# Side-chain swaps in a minibinder against MTR2

The target is the mRNA transport regulator MTR2, from Saccharomycetales.

Target sequence: MMGFQQQMNGNTMSNMSNMAQQQSDQDHTSRVEQFLSKLIESLDQQNPTPTSPPLPQLTQQPRIIINGTPFGSRDQFQQLWISLPASNHQITSLDVHFLPSGNTGLGQFIVLAHMKVRFDESGKNKLGETALFNNSTVSSTRVLWSHWFGVTLSCVIDSSMLNNPNSECISCWDYRFTENPTKSIFKVE

Starting binder: DISLEGFLSFISKMGKFFDSKNLIRIFLQIAKNNMSDDSSKVVAKFLYDESPDKFYEAAKEVYSQ

Here is the predicted structure of the unmutated complex.
């Protein structure tokens, strides 16, 4: 399957393809970080649509845990999230472990990320004032960012993400606020 | 509709947001628009208990219409 590195080939060893093969095997953290950044963009997207919902890469029956409590279905999470104010996440650290399934190259990524998030305090949700305040124009109020909140994310991502980052590959999404940054002795500014 | 349990599970750890009248107003409006009257009252009680001084201003704004 991905056996590019099986032998010494002078042209292959001198070409970028050999480096790409080894870096692909060693770059799981980089690939997961890029994928997580796309997930965050979907969470932070204003004006989501049915064809562009938050976390479209969730499987059909994911385990969703919010603040240590099982939350509910994929649809209920997506509906809640679009009803919340606009959000802005930043990844502050990332740990990735790959659990292979035999010798196929397939498996699962076990991801632990620390992030920070802030929310818009202006009174609009992600669909604008129209969704919350009965036909207020979407663009009439500037975003008013809150203070940053600490977040710990744990998720399980099927390796099919490597071939198609738009696939429904997230089987577990465990999201919790860990600490208010203003109370932490380890500041996150 | 958004479930009461799901919404409360999400906001239960967001206590620092309750320093803002605007966030309390948003959460009240979400509950008013997406839940039954009984469930919306439970959310209002939770938000009042978390920040009673800001709750009255936010509630006045949400329910004045």
């Amino acid at each position: 399957m991905m056996g590019f590195q099986q032998q010494m080939n002078g042209n292959t060893m001198s070409n970028m393809s050999n480096m790409a093969q080894q870096q692909s095997d060693q770059d799981h953290t980089s690939r997961v970080e890029q994928f997580l950044s796309k997930l965050i963009e979907s969470l932070d997207q204003q004006n989501p649509t049915p064809t562009s919902p938050p976390l479209p890469q969730l499987t059909q029956q994911p385990r969703i845990i919010i603040n240590g409590t099982p939350f509910g279905s994929r649809d209920q999470f997506q509906q809640l999230w679009i009803s919340l104010p606009a959000s802005n996440h930043q990844i502050t650290s990332l740990d990735v472990h790959f659990l292979p399934s035999g010798n196929t190259g397939l498996g699962q990524f076990i991801v632990l990320a620390h992030m920070k998030v802030r929310f818009d305090e202006s009174g609009k949700n992600k669909l604008g004032e129209t969704a919350l305040f009965n036909n207020s124009t979407v663009s009439s109020t500037r975003v008013l960012w809150s203070h940053w909140f600490g977040v710990t994310l744990s998720c399980v991502i099927d390796s099919s993400m490597l071939n198609n980052p738009n696939s429904e590959c997230i089987s577990c999404w465990d999201y919790r606020f860990t600490e208010n940054p203003t109370k932490s002795i380890f500041k996150v500014e | 509709d958004i479930s009461l349990e799901g919404f409360l599970s999400f906001i239960s750890k967001m206590g620092k947001f309750f320093d803002s009248k605007n966030l309390i107003r948003i959460f009240l409006q979400i509950a008013k628009n997406n839940m039954s009257d009984d469930s919306s009252k439970v959310v209002a009680k939770f938000l009042y208990d978390e920040s009673p001084d800001k709750f009255y201003e936010a509630a006045k704004e949400v329910y004045s219409q």

None of these binders has been made or tested, so every structure and binding outcome is a prediction.

## N to G at position 33

Binder N33 sits in helix 2 and has no lasting contact with the target. Should we worry that glycine might wreck binding?

Result: Yes, binding is predicted to worsen. G33 makes no steady contact either, so the likely cost is internal, as glycine tends to loosen helices. The starting binder remains the template, the design that each new variant builds on and is compared with.

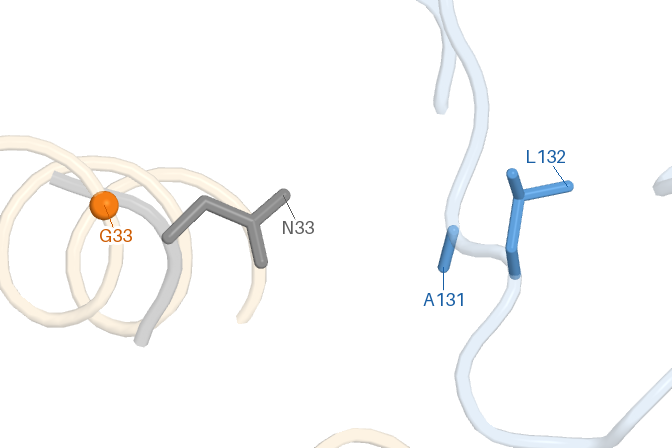
N to G at position 33 near target A131 and L132, with the old side chain gray, the new one orange and target residues blue. These views use one predicted model apiece and draw its polar contacts as dashes; the text goes by what most predictions agree on, which may be fewer bonds.

## F to L at position 7, K to V at 16, F to N at 17

In binder helix 1, F7 rests on target L80, K16 grazes target N180 and K183, and F17 lies against target F119, S146 and F149. Is this variant a better binder than the template?

Result: No, it is predicted to be poorer, and it finds no reliable pose. Trading an aromatic ring for polar asparagine beside the target's phenylalanines is a plausible cause, though any of the swaps could contribute.

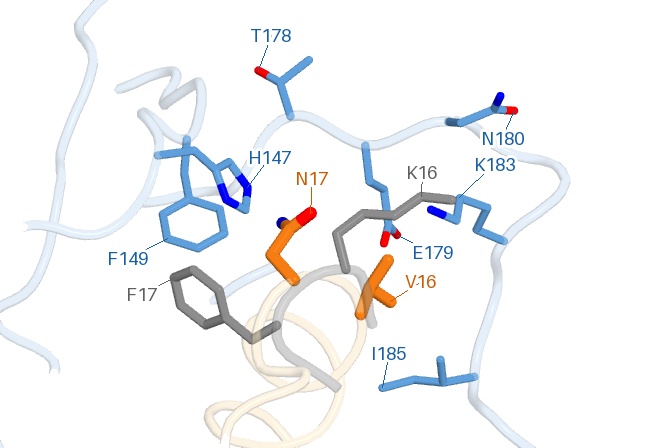
F to N at position 17 and K to V at 16, with target H147, F149, E179 and K183.

## N to K at position 33

Consider lysine in place of binder N33, which has no steady target partner. Does it raise, lower or preserve binding?

Result: It preserves predicted binding, and the template stays. K33 forms a salt bridge with target E129, and binder N22 gains a hydrogen bond to the target's S122 backbone. Lysine suits a helix better than glycine does, but water may compete too well for the salt bridge to add much.

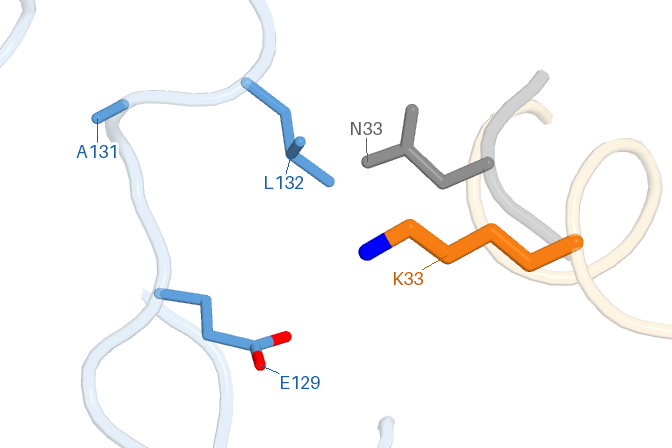
N to K at position 33, with target E129, A131 and L132.

## S to E at position 12, L to I at 23

Binder S12, in helix 1, has no regular target contact, while L23, in helix 2, brushes target P85, D120 and E121. Would these swaps strengthen the grip?

Result: No, the predicted grip is far weaker, with no dependable pose. Isoleucine branches close to the backbone and may fit this helix poorly, but the sparse original contacts do not explain so large a loss.

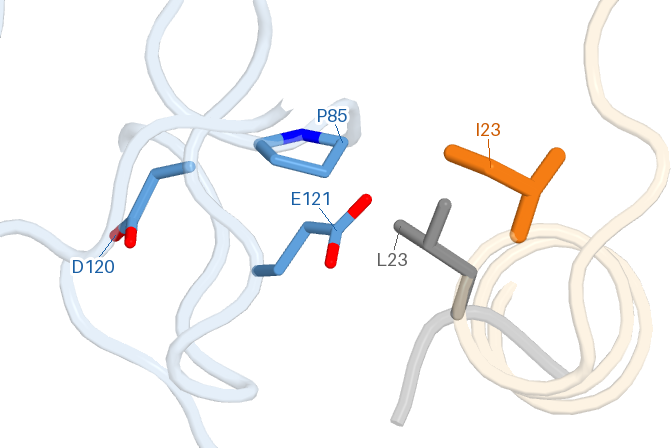
L to I at position 23, with target P85, D120 and E121.

## R to A at position 25, I to V at 26

In binder helix 2, R25 only skims target G123 and F133, while I26 sits against target P85 and G123. Should this pair go into affinity maturation?

Result: Yes, it gives a large predicted boost and becomes the template. V26 keeps the same partners, and A25 lightly touches target L132. Binder N22 now packs against target S122 and hydrogen-bonds to its backbone, and binder I30 reaches target L84. Smaller side chains may let the helix settle closer, though neither swap can be credited alone.

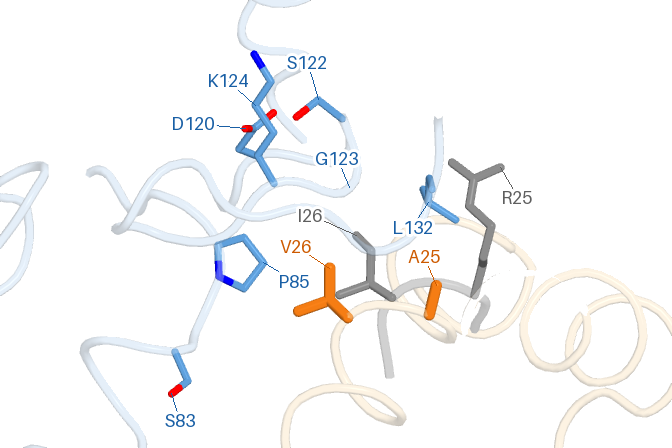
I to V at position 26 and R to A at 25, with target P85, S122, G123 and L132.

## S to A at position 9, K to E at 13, M to H at 14

In binder helix 1, S9 hydrogen-bonds to target I66, N67 and T69. Binder K13 lies against target N67 and F177, and M14 against target F119 and F177. Is this variant an improvement or a regression?

Result: A predicted regression. A9 keeps its backbone bond to target N67 but loses the I66 and T69 bonds. E13 forms a salt bridge with target R176, and H14 bonds to the target's F177 backbone while leaving F119. The new polar contacts may not repay the loss of serine's hydroxyl and methionine's greasy packing.

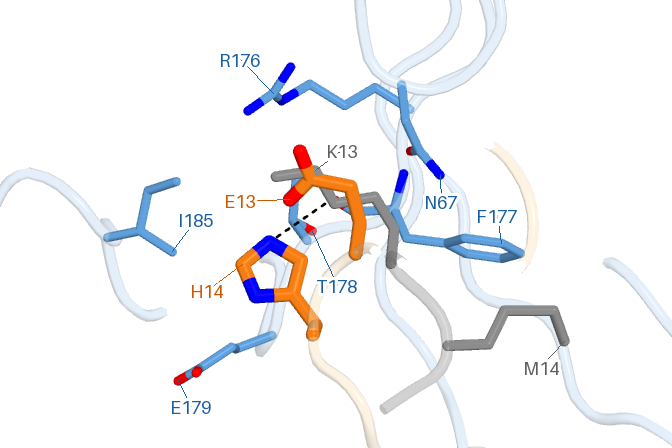
M to H at position 14 and K to E at 13, with target N67, R176 and F177 and the old binder overlaid on the new pose.

## F to R at position 17

Binder F17 nestles against target F119, S146 and F149. Is there reason to fear that arginine will damage binding?

Result: Yes, binding is predicted to drop. R17 leaves those partners for target P181, and binder S9 stops packing against target T69. This lone swap suggests that a flexible, charged chain cannot replace a flat, nonpolar ring at this aromatic patch.

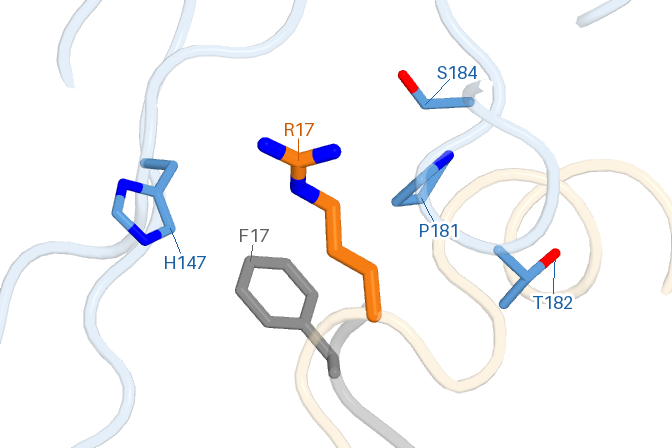
F to R at position 17, with target H147, P181 and T182 and the old binder overlaid on the new pose.

## F to W at position 7, K to F at 16, F to I at 17

Binder F7 leans on target L80, K16 grazes target H147, N180 and P181, and F17 covers target F119, S146 and F149. Does this variant bind better than the template?

Result: No, it is predicted to bind far worse. W7 adds target L84 and F16 meets target F149 and P181, but I17 only brushes target F119 and F149. Binder I2, S9 and I30 also lose contacts. Moving the ring along the helix and enlarging position 7 may unseat the binder.

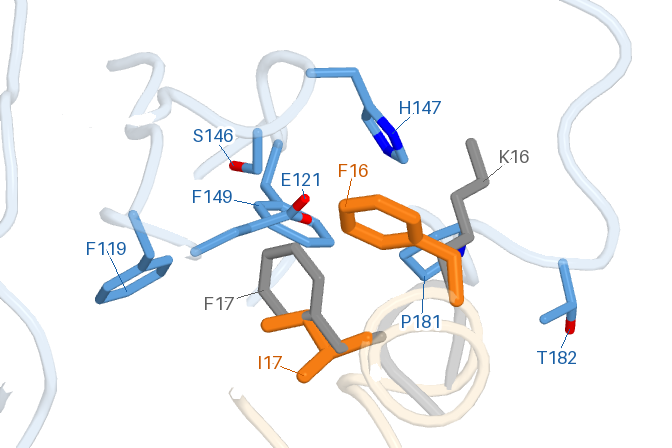
K to F at position 16 and F to I at 17, with target F119, S146, F149 and P181.

## K to D at position 16, L to A at 23, A to R at 25

Binder K16 skims target H147, N180 and P181, L23 rests on target P85 and E121, and A25 just reaches target L132. Do these swaps raise, lower or preserve binding?

Result: They lower predicted binding sharply, leaving no trustworthy pose. Aspartate is a poor helix former, alanine removes most of leucine's packing surface, and arginine restores bulk at 25. Any of these could be responsible.

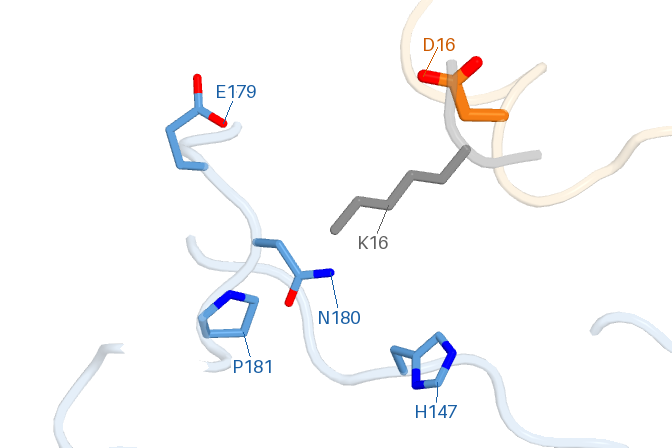
K to D at position 16, with target H147, E179, N180 and P181.

## E to N at position 5, S to A at 12, F to V at 17

Binder E5, in helix 1, touches target T69, S12 has no steady partner, and F17 meets target F119, S146 and F149. Would this variant hold the target more tightly?

Result: No, the predicted hold weakens. N5 and A12 make no lasting contact, and V17 retains only target F149, although binder Q29 picks up target A131. Valine is probably too small to replace the ring, but the other swaps may share the blame.

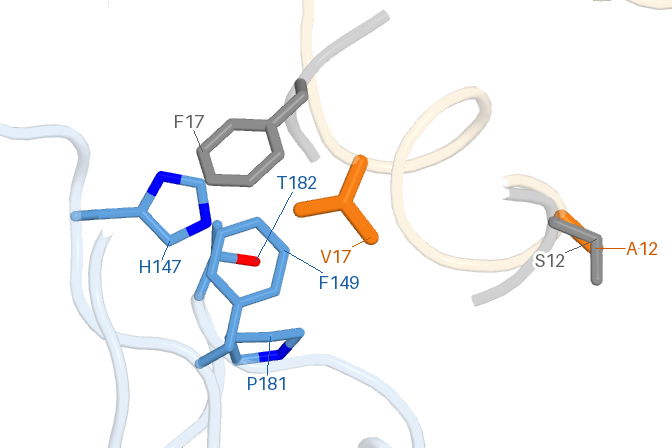
F to V at position 17 and S to A at 12, with target H147, F149 and P181 and the old binder overlaid on the new pose.

## F to Y at position 10, K to R at 16, E to D at 61

Binder F10, in helix 1, sits among target I66, W81, L84 and F177. Binder K16 brushes target H147, N180 and P181, and E61, in helix 4, touches target L132. Do these swaps belong in affinity maturation?

Result: No, they are predicted to undermine binding severely. R16 hydrogen-bonds to target H147 and D61 to the target's F133 backbone, but Y10 loses target W81. A hydroxyl in this hydrophobic pocket is the likeliest problem, although it is not tried alone.

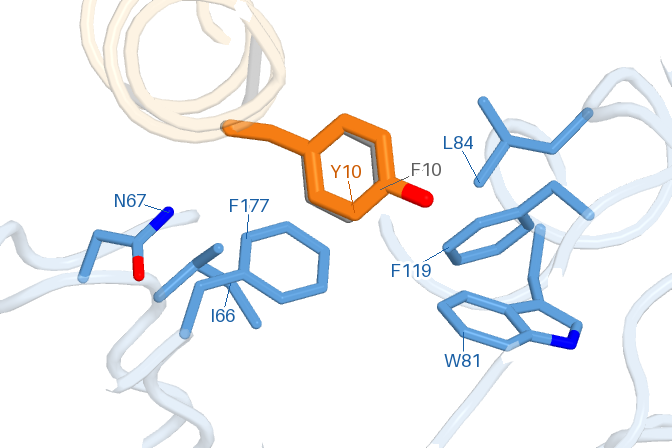
F to Y at position 10, with target I66, W81, L84 and F177.

## F to Y at position 17, N to F at 22, V to Q at 26

Binder F17 contacts target F119, S146 and F149, and V26 contacts target P85 and G123. Binder N22, in helix 2, hydrogen-bonds to the target backbone at E121 and S122. Is this a step forward or back?

Result: A large predicted step back, with no convincing pose. Phenylalanine lacks the amide that bonds to the target loop, while the other swaps bring polar groups to mostly nonpolar contacts. Their effects cannot be separated.

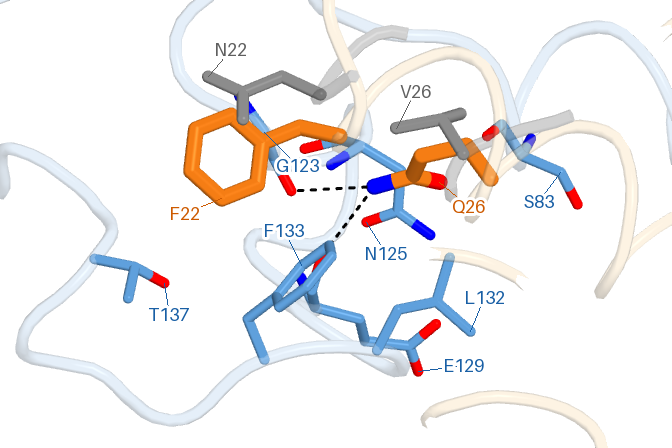
N to F at position 22 and V to Q at 26, with target S83, G123, L132 and F133.

## S to D at position 3

Binder S3, in the opening loop, hydrogen-bonds to the target's F71 backbone. Should we worry about putting aspartate here?

Result: No, predicted binding is about the same, and the template stays. D3 gives up the bond and only grazes target P70, F71 and Q76, suggesting that this bond contributes little.

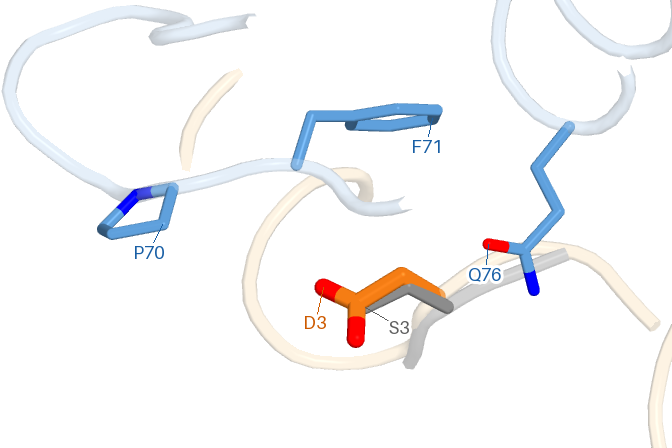
S to D at position 3, with target P70, F71 and Q76.

## S to D at position 3, E to K at 5, K to E at 13

Binder S3 bonds to the target's F71 backbone, E5 rests on target T69, and K13 lies against target N67 and F177. Is this variant the better binder?

Result: Yes, it is predicted to be better and becomes the template. D3 again touches only lightly, while K5 and E13 keep their predecessors' partners. Binder Q29 and E61 gain hydrogen bonds to the target backbone at T130 and N134, respectively, while binder N22 loses its bond to target S122.

Since D3 alone is neutral, the charge reversals probably matter, but the local contacts do not show how. E13 also appeared in a poorer variant, so it is no guarantee of a gain.

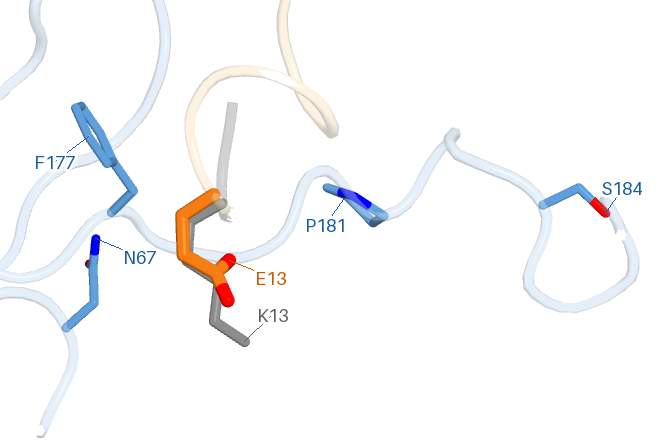
K to E at position 13, with target N67, F177, P181 and S184.

## M to I at position 14, E to H at 61

Binder M14 lies on target F119 and F177. Binder E61 touches target L132 and N134 and bonds to the N134 backbone. Does this pair raise, lower or preserve binding?

Result: It lowers predicted binding. I14 adds target F149, but H61 keeps only target L132. Binder N22 regains its bond to target S122, while binder S9 and Q29 lose theirs to target T69 and T130. Losing glutamate's hold on the loop may matter, as may replacing flexible methionine with a stiffer, branched chain.

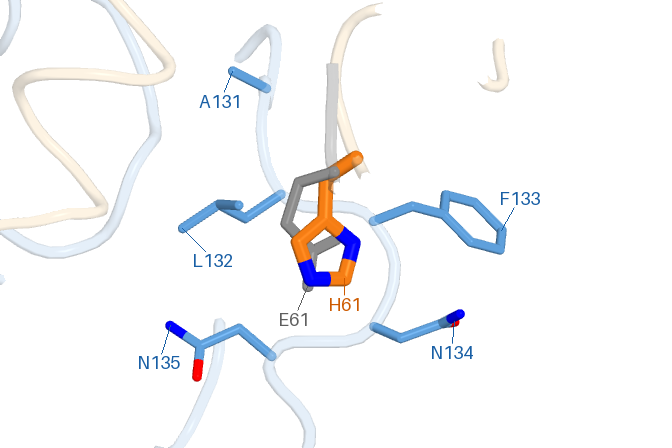
E to H at position 61, with target L132, F133, N134 and N135.

## F to I at position 18

Binder F18, in the loop after helix 1, packs against target F119, S146 and F149. Would isoleucine strengthen the grip?

Result: Yes, the predicted grip strengthens, and this becomes the template. I18 keeps those partners and adds target E121, although binder S9, E13 and L23 shed contacts elsewhere. A compact hydrophobic side chain seems to fit this spot better than a second ring beside binder F17.

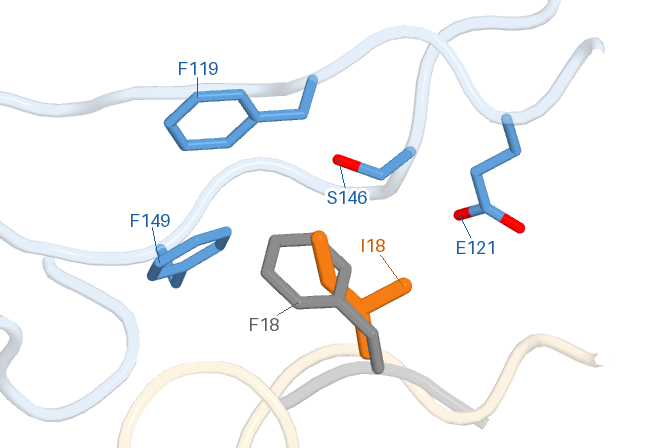
F to I at position 18, with target F119, E121, S146 and F149.

## S to G at position 20, A to K at 25

Binder S20, in the same loop, touches and hydrogen-bonds to target E121, while A25 skims target A131 and L132. Should this pair go into affinity maturation?

Result: No, it is predicted to weaken binding greatly. G20 loses its contact, though the backbone of binder D19 now bonds to target E121. K25 packs against target L132, while binder I18 loses target F119 and binder N22 stops packing on target S122 and L132. A floppier loop, crowding at 25, or both could explain the loss.

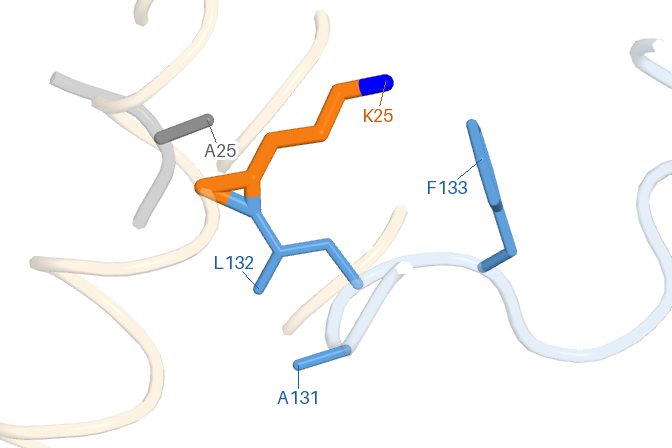
A to K at position 25, with target A131, L132 and F133.

## The best design and what MTR2 wants

The best design is predicted to bind far better than the starting binder, with a confidently modelled interface. It carries S to D at position 3, E to K at 5, K to E at 13, F to I at 18, R to A at 25 and I to V at 26.

Final binder: DIDLKGFLSFISEMGKFIDSKNLIAVFLQIAKNNMSDDSSKVVAKFLYDESPDKFYEAAKEVYSQ

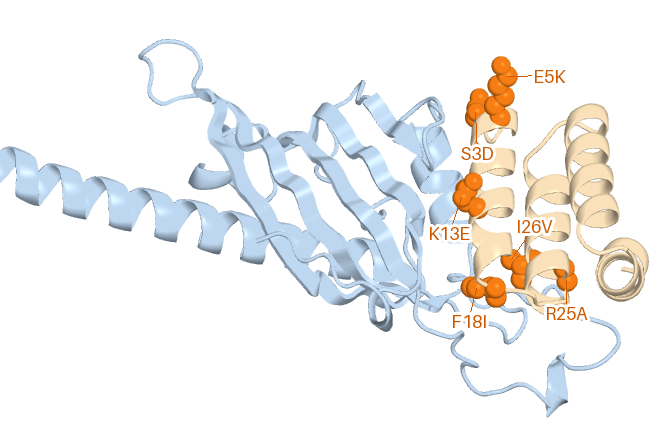
The final complex, with the target pale blue, the binder pale orange and side chains that differ from the start as orange spheres.

The predictions favor a hydrophobic core built on binder helix 1 and the loop after it. Binder F7 covers target L80, F10 sits among target I66, W81, L84 and F177, and M14 spans target F119 and F177. Binder F17 ends up against target F149 and F177 through E179, and every variant that replaces it fares worse. Next door, position 18 does better with isoleucine than with phenylalanine.

Along binder helix 2, the predictions favor L23 and V26 against target P85, I30 against target S83 and L84, and a small alanine at 25. Polar side chains secure the edges: binder S9 bonds to target N67 and T69, S20 and N22 to target E121, Q29 to target T130, and E61 to the target's F133 through N135 loop. Binder K5 and E13 are favored together, while position 3 accepts serine or aspartate.

The clearest things to avoid in these predictions are arginine at binder position 17 and glycine at 33. Polar groups at 10, 14 or 26, long side chains at 25, and loss of the hydrogen-bonding side chains at 9, 20 or 22 also look unfavorable, though that evidence comes from combined swaps.